Substitutions in a nanobody against a phage tail assembly chaperone

The target is the phage tail assembly chaperone protein (E, or 41 or 14) from Pseudobacteriovorax antillogorgiicola.

Target sequence: MKYELIYPMEFEGEEITAIKLTEFLTVGQSRAISRAQSIEDEEERGLEIMAIILQKPRAFIDQLSTDDLEEISDDVERLLSKPKKNRRRRGGDQIQKTAANSI

Starting nanobody, numbered sequentially along the chain: QVQLVESGGGLVQAGGSLRLSCAASGYIDSLLLMGWYRQAPGKERELVAGIRLRLGFTYYADSVKGRFTISRDNAKNTVYLQMNSLKPEDTAVYYCAARGWDSRTFDYWGQGTQVTVSS

A model of the two together, with the target as the first chain:
Amino acid sequence: MKYELIYPMEFEGEEITAIKLTEFLTVGQSRAISRAQSIEDEEERGLEIMAIILQKPRAFIDQLSTDDLEEISDDVERLLSKPKKNRRRRGGDQIQKTAANSI
Amino acid sequence: QVQLVESGGGLVQAGGSLRLSCAASGYIDSLLLMGWYRQAPGKERELVAGIRLRLGFTYYADSVKGRFTISRDNAKNTVYLQMNSLKPEDTAVYYCAARGWDSRTFDYWGQGTQVTVSS
Repeated sequence: MKYELIYPMEFEGEEITAIKLTEFLTVGQSRAISRAQSIEDEEERGLEIMAIILQKPRAFIDQLSTDDLEEISDDVERLLSKPKKNRRRRGGDQIQKTAANSI
Repeated sequence: QVQLVESGGGLVQAGGSLRLSCAASGYIDSLLLMGWYRQAPGKERELVAGIRLRLGFTYYADSVKGRFTISRDNAKNTVYLQMNSLKPEDTAVYYCAARGWDSRTFDYWGQGTQVTVSS
């Protein structure tokens, strides 16, 4: 999934006009989000979670316009809040469902 | 099927404080955002404060910034609005509202609680 920036920006010498959004969380991302729960400051924790999901360094997140941060946050919240259902693994076999409350 | 139950409204003198609570129950894992709206007589309902339930980002109307704080109890599905330095213009019915993952608008509403600030 692709999000087009309202305000394009330059990051590390490259012009950024869009951000790729994942459709699901990997095990690595889920573990990193769990570790981020130890961050006491709620805003700082949220920005760290954002960085994990977008697979971007924190400096990238800090450079986003507030309008873009709000739009991306909506998509990220949807990803984090999706109801856990019996999901099939890729590969055609019904093997293991994801945990209902993995985050 | 989410239910929102509000508490904490009442009468308070100007300069005082009040804390509203909103408990969510039902299919709450589907919620993205919870917040507080208010409606004074003869005015349109306005968003007062909101919080993203997983990211924790907050929003405040300019008229309450610095005086009101929205927060969430991580152990419970309860959202709070701490209202400090209350003014007569804060008098309104306050509604808890929530937005689900499959919606772009607030779909769930509490019944509202009256907050009255006397001078």

All structures and outcomes here are a model's predictions, and none is a laboratory measurement.

Round 1 makes F57Y in the binder's CDR2, and predicted affinity falls sharply. Phe57 rests against the target's Gly46, Leu47, Met50 and Ser73, a largely nonpolar helical surface. With tyrosine, the model cannot place the binder reliably. The added hydroxyl may lack room or a hydrogen-bonding partner there. The starting design remains the running best.

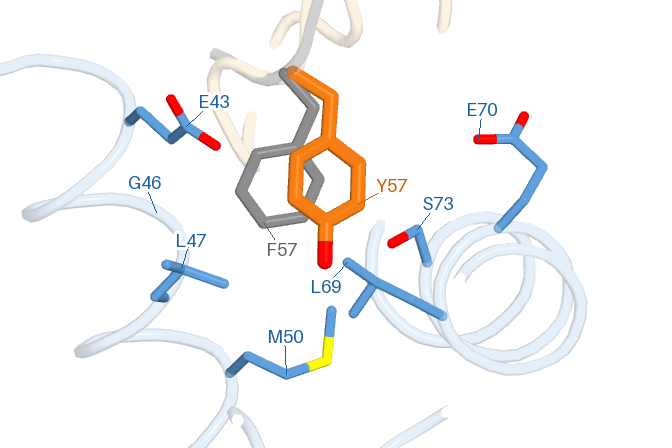
F57Y laid onto the starting pose near target Gly46, Leu47, Met50 and Ser73, with the old side chain gray, the new one orange and target residues blue. These views use one predicted model apiece and draw its polar contacts as dashes; some don't hold up in repeat predictions, and the text doesn't count them.

Round 2 combines L32D in CDR1 with R99K in CDR3, and the pair is predicted to weaken binding. Binder Leu32 lies against target Glu77 and Arg78. Aspartate keeps only the Glu77 contact and brings a negative charge close to target Asp74, while Lys99 preserves arginine's salt bridge to that same residue. The pose shifts. Repulsion between the aspartates is a plausible cause, though the substitutions are not tested separately. Both are dropped.

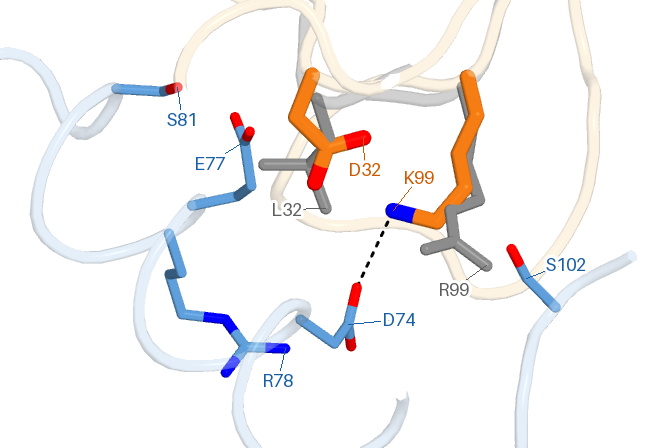
L32D and R99K beside target Asp74, Glu77 and Arg78.

Round 3 makes D29S in CDR1, with essentially no change in predicted affinity. Binder Asp29 only grazes target Ser81 and Asn101, and serine grazes just Ser81. The pose moves and binder Trp101 loses contact with target Lys82, at no evident cost. Position 29 seems peripheral, and Asp29 stays.

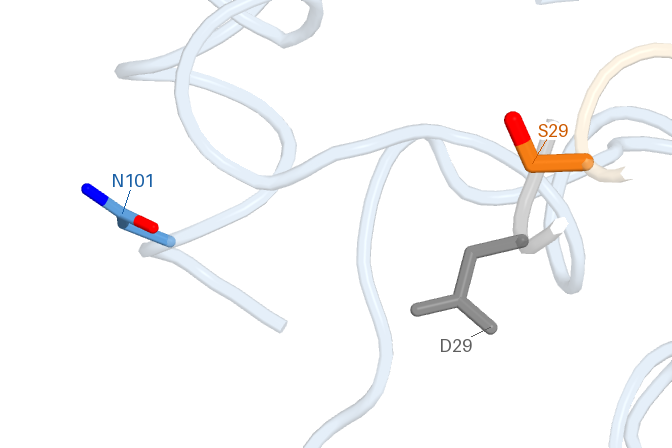
D29S with target Asn101.

Round 4 tries R52T in CDR2, which is predicted to weaken binding greatly. Binder Arg52 lies along target Ser73, Asp74 and Glu77 and forms a salt bridge with Asp74. The threonine variant has no dependable docked structure. A short, neutral side chain probably cannot replace arginine's reach and charge on this acidic helix, so Arg52 stays.

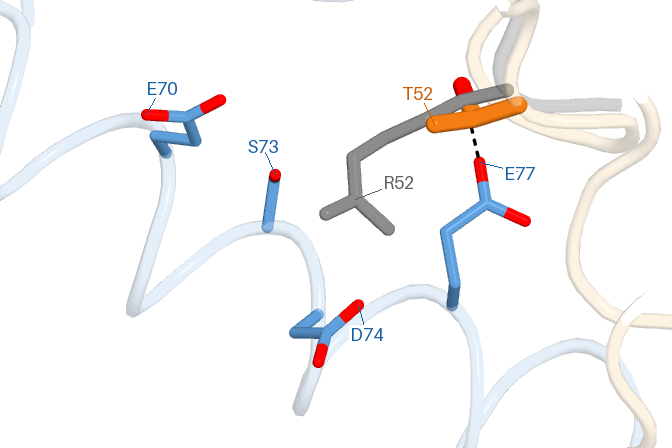
R52T near target Glu70, Ser73, Asp74 and Glu77.

Round 5 pairs R52K with R104D in CDR3, and predicted affinity holds about level. In a shifted pose, binder Lys52 keeps the salt bridge to target Asp74, adds one to Glu70, and hydrogen-bonds to Ser73 and the Glu70 backbone. Binder Asp104 turns a like-charge encounter with target Arg78 into a salt bridge. These attractive contacts do not explain the flat result, and one substitution could be offsetting the other. Neither is carried forward.

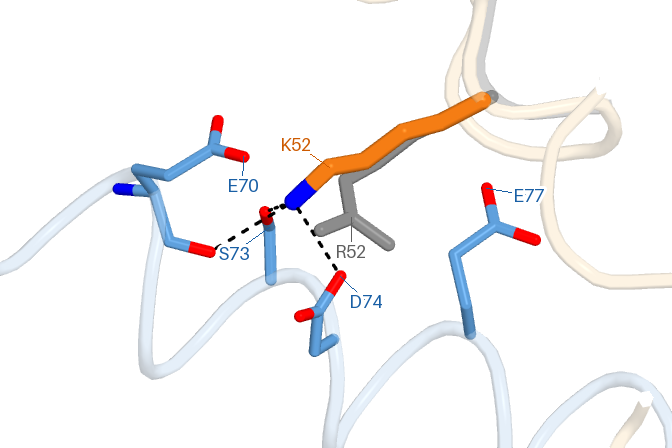
R52K beside target Glu70, Ser73, Asp74 and Glu77.

Round 6 makes R52H and G56H, both in CDR2, and predicted affinity drops steeply. No reliable pose emerges. Histidine is shorter than arginine and mostly neutral, so it is unlikely to maintain the bridge to target Asp74. It also adds bulk where binder Gly56 only brushes target Glu42 and Glu77. Either change could be responsible, and both are discarded.

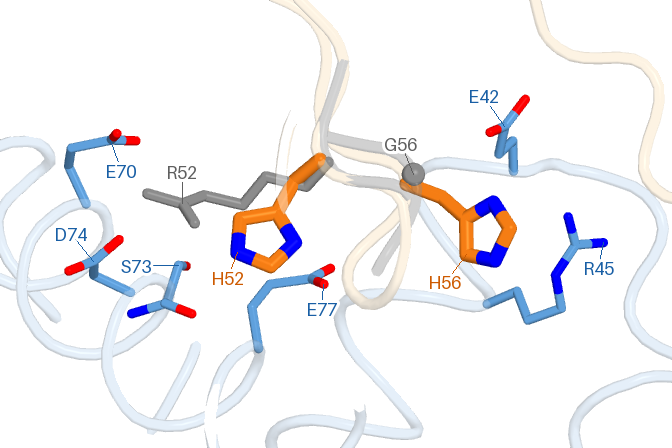
R52H and G56H laid onto the starting pose near target Glu42, Arg45, Asp74 and Glu77.

Round 7 combines R54Y in CDR2 with D102S in CDR3. Together they are predicted to weaken binding. Binder Arg54 makes a backbone hydrogen bond to target Glu77 and touches Leu80 and Ser81, whereas tyrosine merely leans on Glu77. As the pose shifts, binder Arg52 gains a salt bridge to Glu77, but binder Leu55 loses target Gly46 and Val76, and binder Phe57 loses target Met50. Position 102 has no lasting contact in either form, which points to the tyrosine without proving it. The pair is rejected.

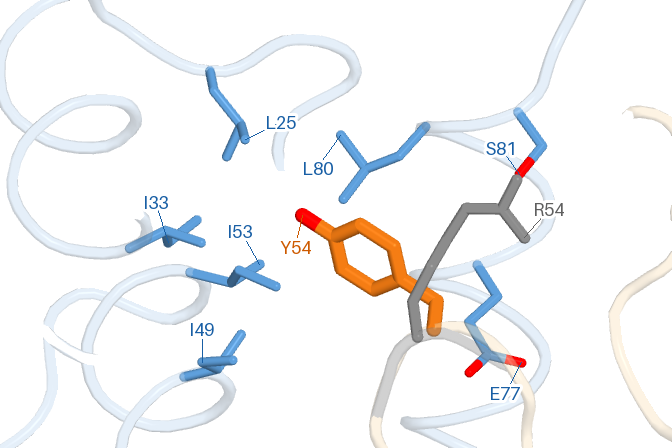
R54Y near target Glu77, Leu80 and Ser81.

Round 8 tests R52I, and the predicted loss of affinity is large. As with threonine, the model finds no convincing placement. Isoleucine offers more nonpolar surface but cannot pair with target Asp74, which suggests that hydrophobic bulk is no replacement for a long, basic side chain. Arg52 is retained.

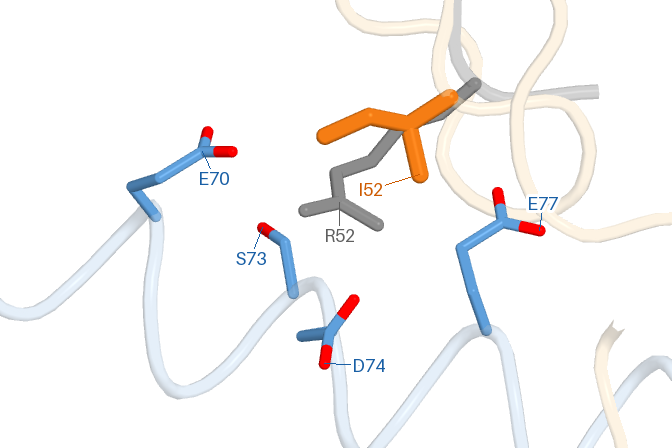
R52I laid onto the starting pose near target Ser73, Asp74 and Glu77.

Round 9 brings together L32I in CDR1 and L53K in CDR2, and predicted affinity rises. Binder Ile32 keeps leucine's contact with target Glu77 but not the one with Arg78. Binder Lys53, like the leucine it replaces, only skims Glu77. The contacts do not account for the gain. Extra positive charge near an acidic surface or a better-set loop might help, but neither substitution can be credited alone. This variant becomes the running best.

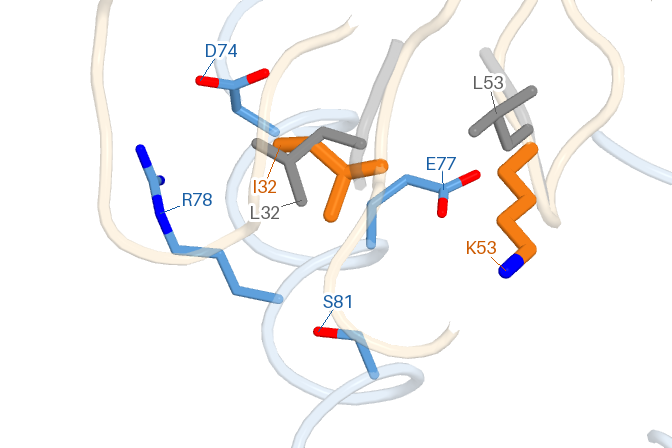
L32I and L53K near target Asp74, Glu77, Arg78 and Ser81.

Round 10 makes R54H, leaving predicted affinity much the same. In the running best, binder Arg54 has a salt bridge to target Glu77. Histidine gives this up but keeps the backbone hydrogen bond and the contacts with Glu77 and Leu80. It also hydrogen-bonds to target Ser81, as does the backbone of binder Leu31. The charge at position 54 thus appears replaceable when these polar contacts are made. Arg54 stays.

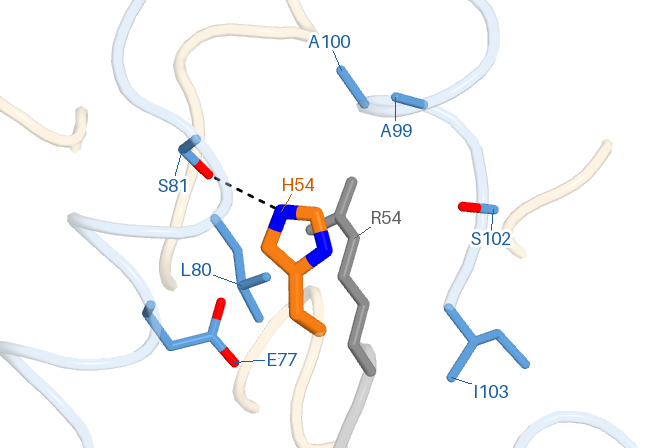
R54H beside target Glu77, Leu80 and Ser81.

Round 11 tries F57I, which is predicted to weaken binding severely. Binder Phe57 now covers target Gly46, Leu47, Met50, Leu69 and Ser73. Isoleucine makes only faint contact with Gly46, Leu47 and Ser73, and the pose shifts. Being nonpolar is apparently not enough, perhaps because a flat ring fits over glycine better than a branched chain does. Phe57 stays.

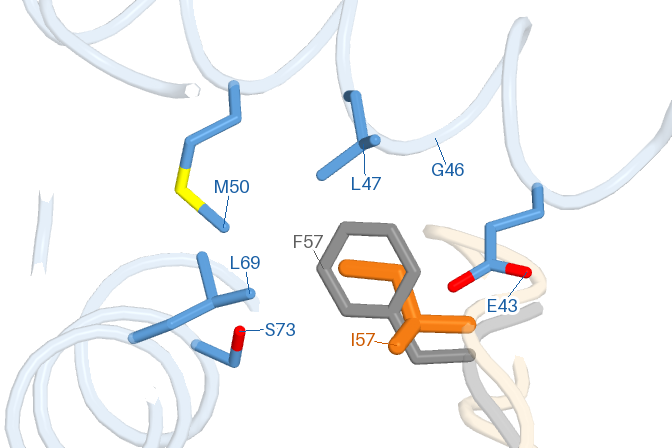
F57I against target Gly46, Leu47, Met50, Leu69 and Ser73.

Round 12 makes R52S, and predicted affinity falls. Binder Arg52's salt bridge to target Asp74, its contact with Ser73 and its hydrogen bond to the Glu70 backbone all disappear. Serine hydrogen-bonds to Glu77 instead, and in the shifted pose binder Lys53 gains a backbone hydrogen bond to Glu77 while binder Arg54 loses its salt bridge there. The penalty is milder than for threonine or isoleucine, though the background differs too. Lost reach and charge again seem the likely cause, and serine is not kept.

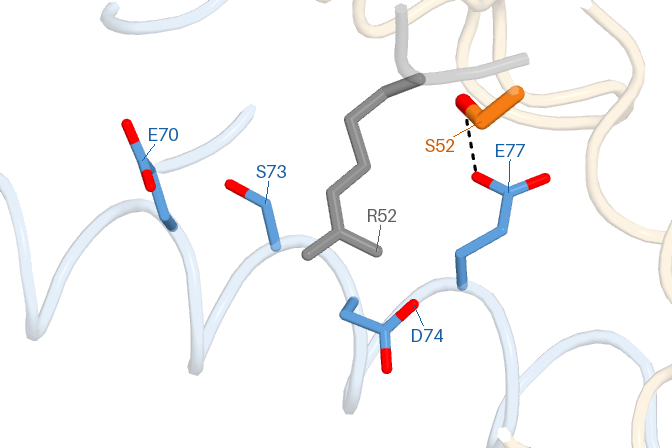
R52S beside target Glu70, Ser73, Asp74 and Glu77.

Round 13 makes R104K in CDR3, which is predicted to strengthen binding. In the running best, binder Arg104 has only a glancing contact with target Arg78. Lysine forms a salt bridge with target Glu71, although it also sits close to the like charge of Arg78, and binder Trp101 loses target Lys82. The new ion pair presumably outweighs these costs. Lys104 joins the running best.

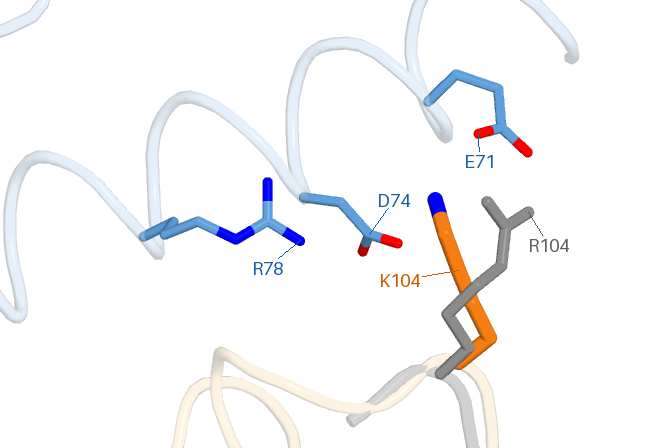
R104K near target Glu71, Asp74 and Arg78.

Round 14 tests F57L, and predicted affinity declines. Binder Leu57 keeps target Gly46 and Leu47 and picks up Glu43, but loses Met50 and Ser73. The loss is smaller than with tyrosine or isoleucine, yet leucine seems unable to span the patch as phenylalanine does. Phe57 remains.

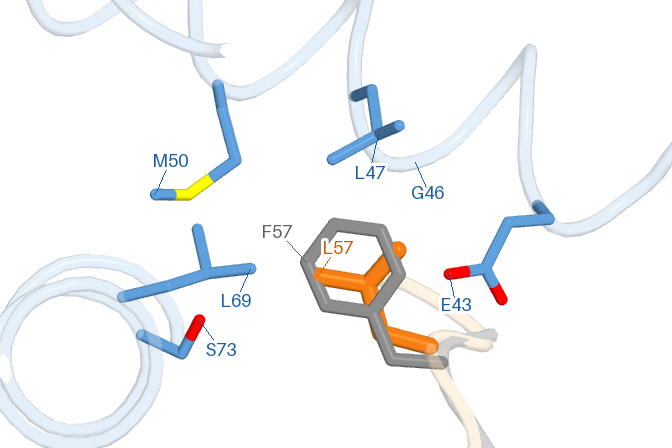
F57L against target Glu43, Gly46, Leu47, Met50 and Ser73.

Round 15 makes G56D in CDR2, and binding is predicted to weaken. Where binder Gly56 hardly meets the target, aspartate contacts target Arg45 and forms a salt bridge with it. However, the pose shifts, binder Leu55 loses target Gly46 and Ile49, and binder Arg72 loses a salt bridge to target Glu42. The new ion pair seems not to repay the disturbed packing, and the loop may need glycine's small size or flexibility. Gly56 stays.

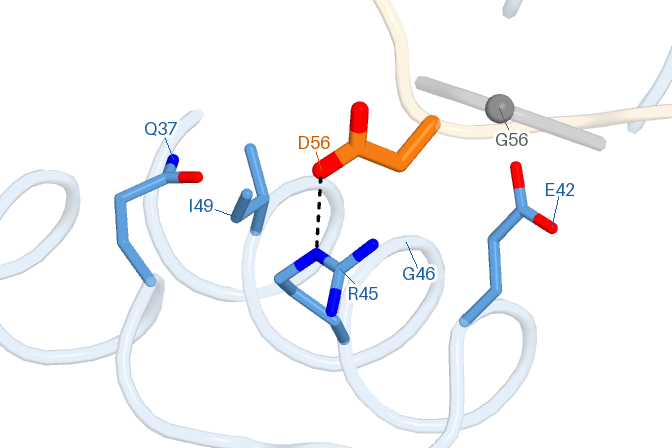
G56D near target Glu42, Arg45, Gly46 and Ile49.

Round 16 combines I32N in CDR1 with Y59V in CDR2, and predicted affinity falls a long way. Binder Asn32 still touches target Glu77, as isoleucine does. Binder Tyr59 rests against target Glu70 and hydrogen-bonds to it, while the shorter valine makes no persistent contact. That is the visible loss, but the more polar residue at position 32 may contribute too. Neither is adopted.

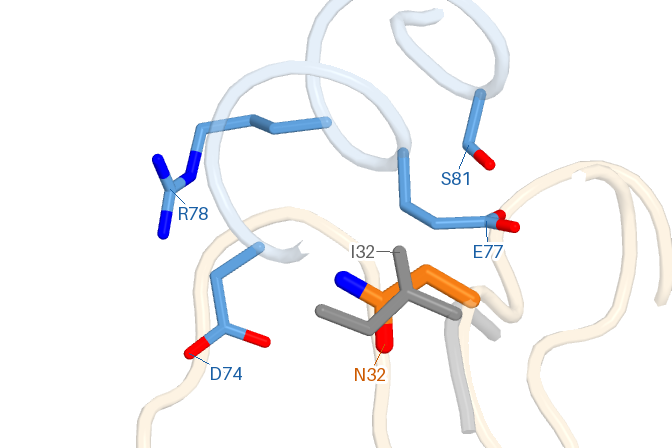
I32N near target Asp74, Glu77, Arg78 and Ser81.

Round 17 makes R99L in CDR3, and predicted affinity rises. Binder Arg99's salt bridge to target Asp74 disappears, and leucine only brushes target Arg78. Elsewhere, binder Ile32 gains contact with Arg78, and binder Arg54 and the Leu31 backbone hydrogen-bond to target Ser81. In exchange, Arg54 loses its salt bridge to target Glu77 and binder Arg52 its hydrogen bond to the target's Glu70 backbone. Since Arg52 already pairs with Asp74, Arg99's bridge may be dispensable, and removing a positive charge near Arg78 may let the loops settle better. Leu99 enters the running best.

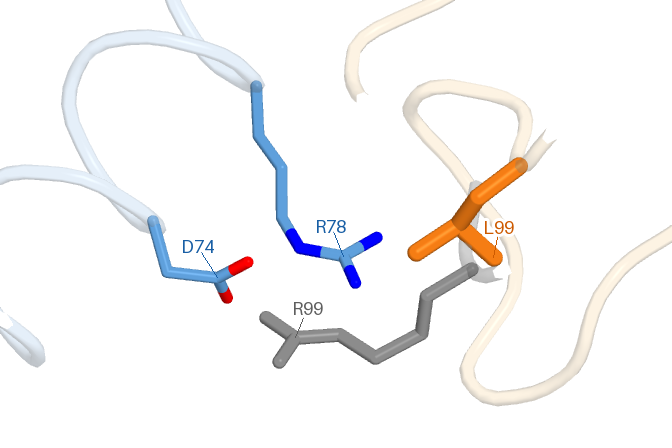
R99L near target Asp74 and Arg78.

Round 18 tries S103G in CDR3, with no appreciable effect on predicted affinity. Binder Ser103 hydrogen-bonds to target Arg78 through its backbone, and glycine does the same. The serine side chain therefore appears to add little, and the running best is unchanged.

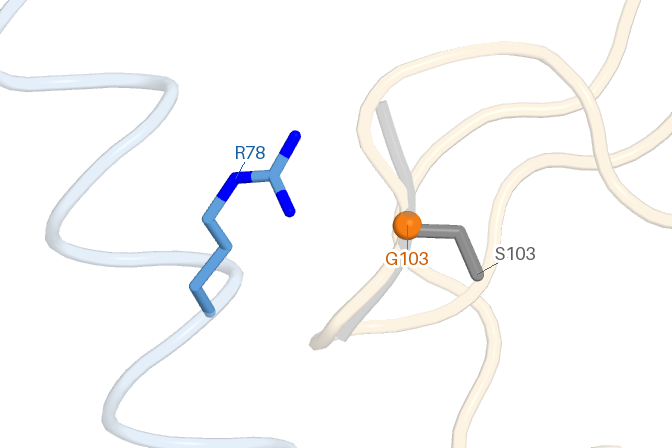
S103G beside target Arg78.

Round 19 makes L55H in CDR2, and predicted affinity drops heavily. Binder Leu55 nestles against target Ile49, Met50, Ser73 and Glu77, with a backbone hydrogen bond to Glu77. The histidine variant yields no trustworthy pose. A rigid, polar ring probably fits poorly in this partly hydrophobic site between helices, and Leu55 stays.

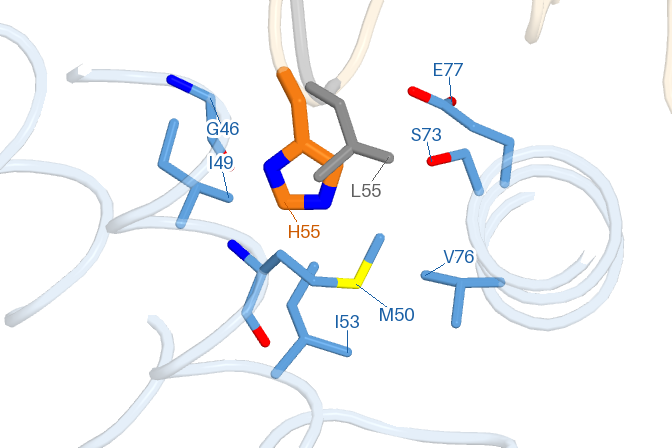
L55H laid onto the running best's pose near target Ile49, Met50, Ser73 and Glu77.

The overall best design is the one from round 17, carrying L32I, L53K, R99L and R104K. It is predicted to bind far more strongly than the starting design, and its interface is modelled with confidence.

Final sequence: QVQLVESGGGLVQAGGSLRLSCAASGYIDSLILMGWYRQAPGKERELVAGIRKRLGFTYYADSVKGRFTISRDNAKNTVYLQMNSLKPEDTAVYYCAALGWDSKTFDYWGQGTQVTVSS

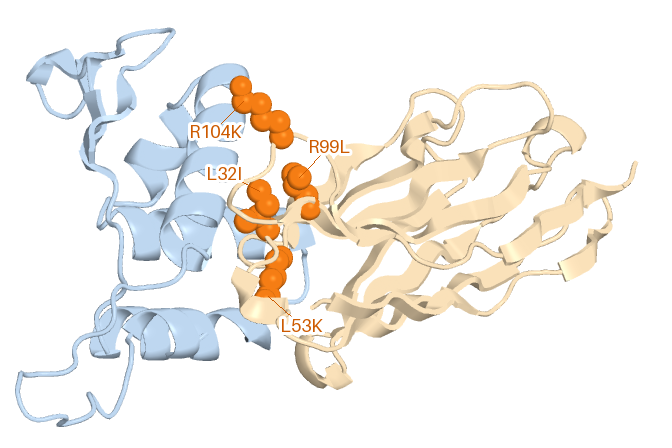
The whole final complex, with the target pale blue, the binder pale orange and the side chains that differ from the start as orange spheres.

Against this target, the predictions favor an interface carried by the binder's CDR2. Position 52 wants a long, basic side chain that reaches target Asp74 and Glu70. Arginine serves, and lysine appears tolerated, though it is tested only alongside R104D. The nonpolar surface around target Gly46, Leu47, Ile49 and Met50 favors leucine at binder position 55 and phenylalanine at 57, with glycine between them. Binder position 54 accepts arginine or histidine, both of which hydrogen-bond to target Glu77 and Ser81. Binder Tyr59 looks worth keeping for its bond to target Glu70.

Around that core, the predictions favor binder Ile32 together with Lys53, leucine over arginine at 99, and lysine at 104, within reach of target Glu71. Binder Trp101 and Ser103 hold target Arg78 through their backbones, and the side chains at 29 and 103 seem to matter little. The predictions argue against short or neutral residues at binder position 52, histidine at 55, aspartate at 56, and tyrosine or branched aliphatic residues at 57. Less firmly, they disfavor polar or acidic residues at 32 and tyrosine at 54. An added salt bridge does not reliably raise predicted affinity, especially when it comes at the expense of CDR2's nonpolar packing.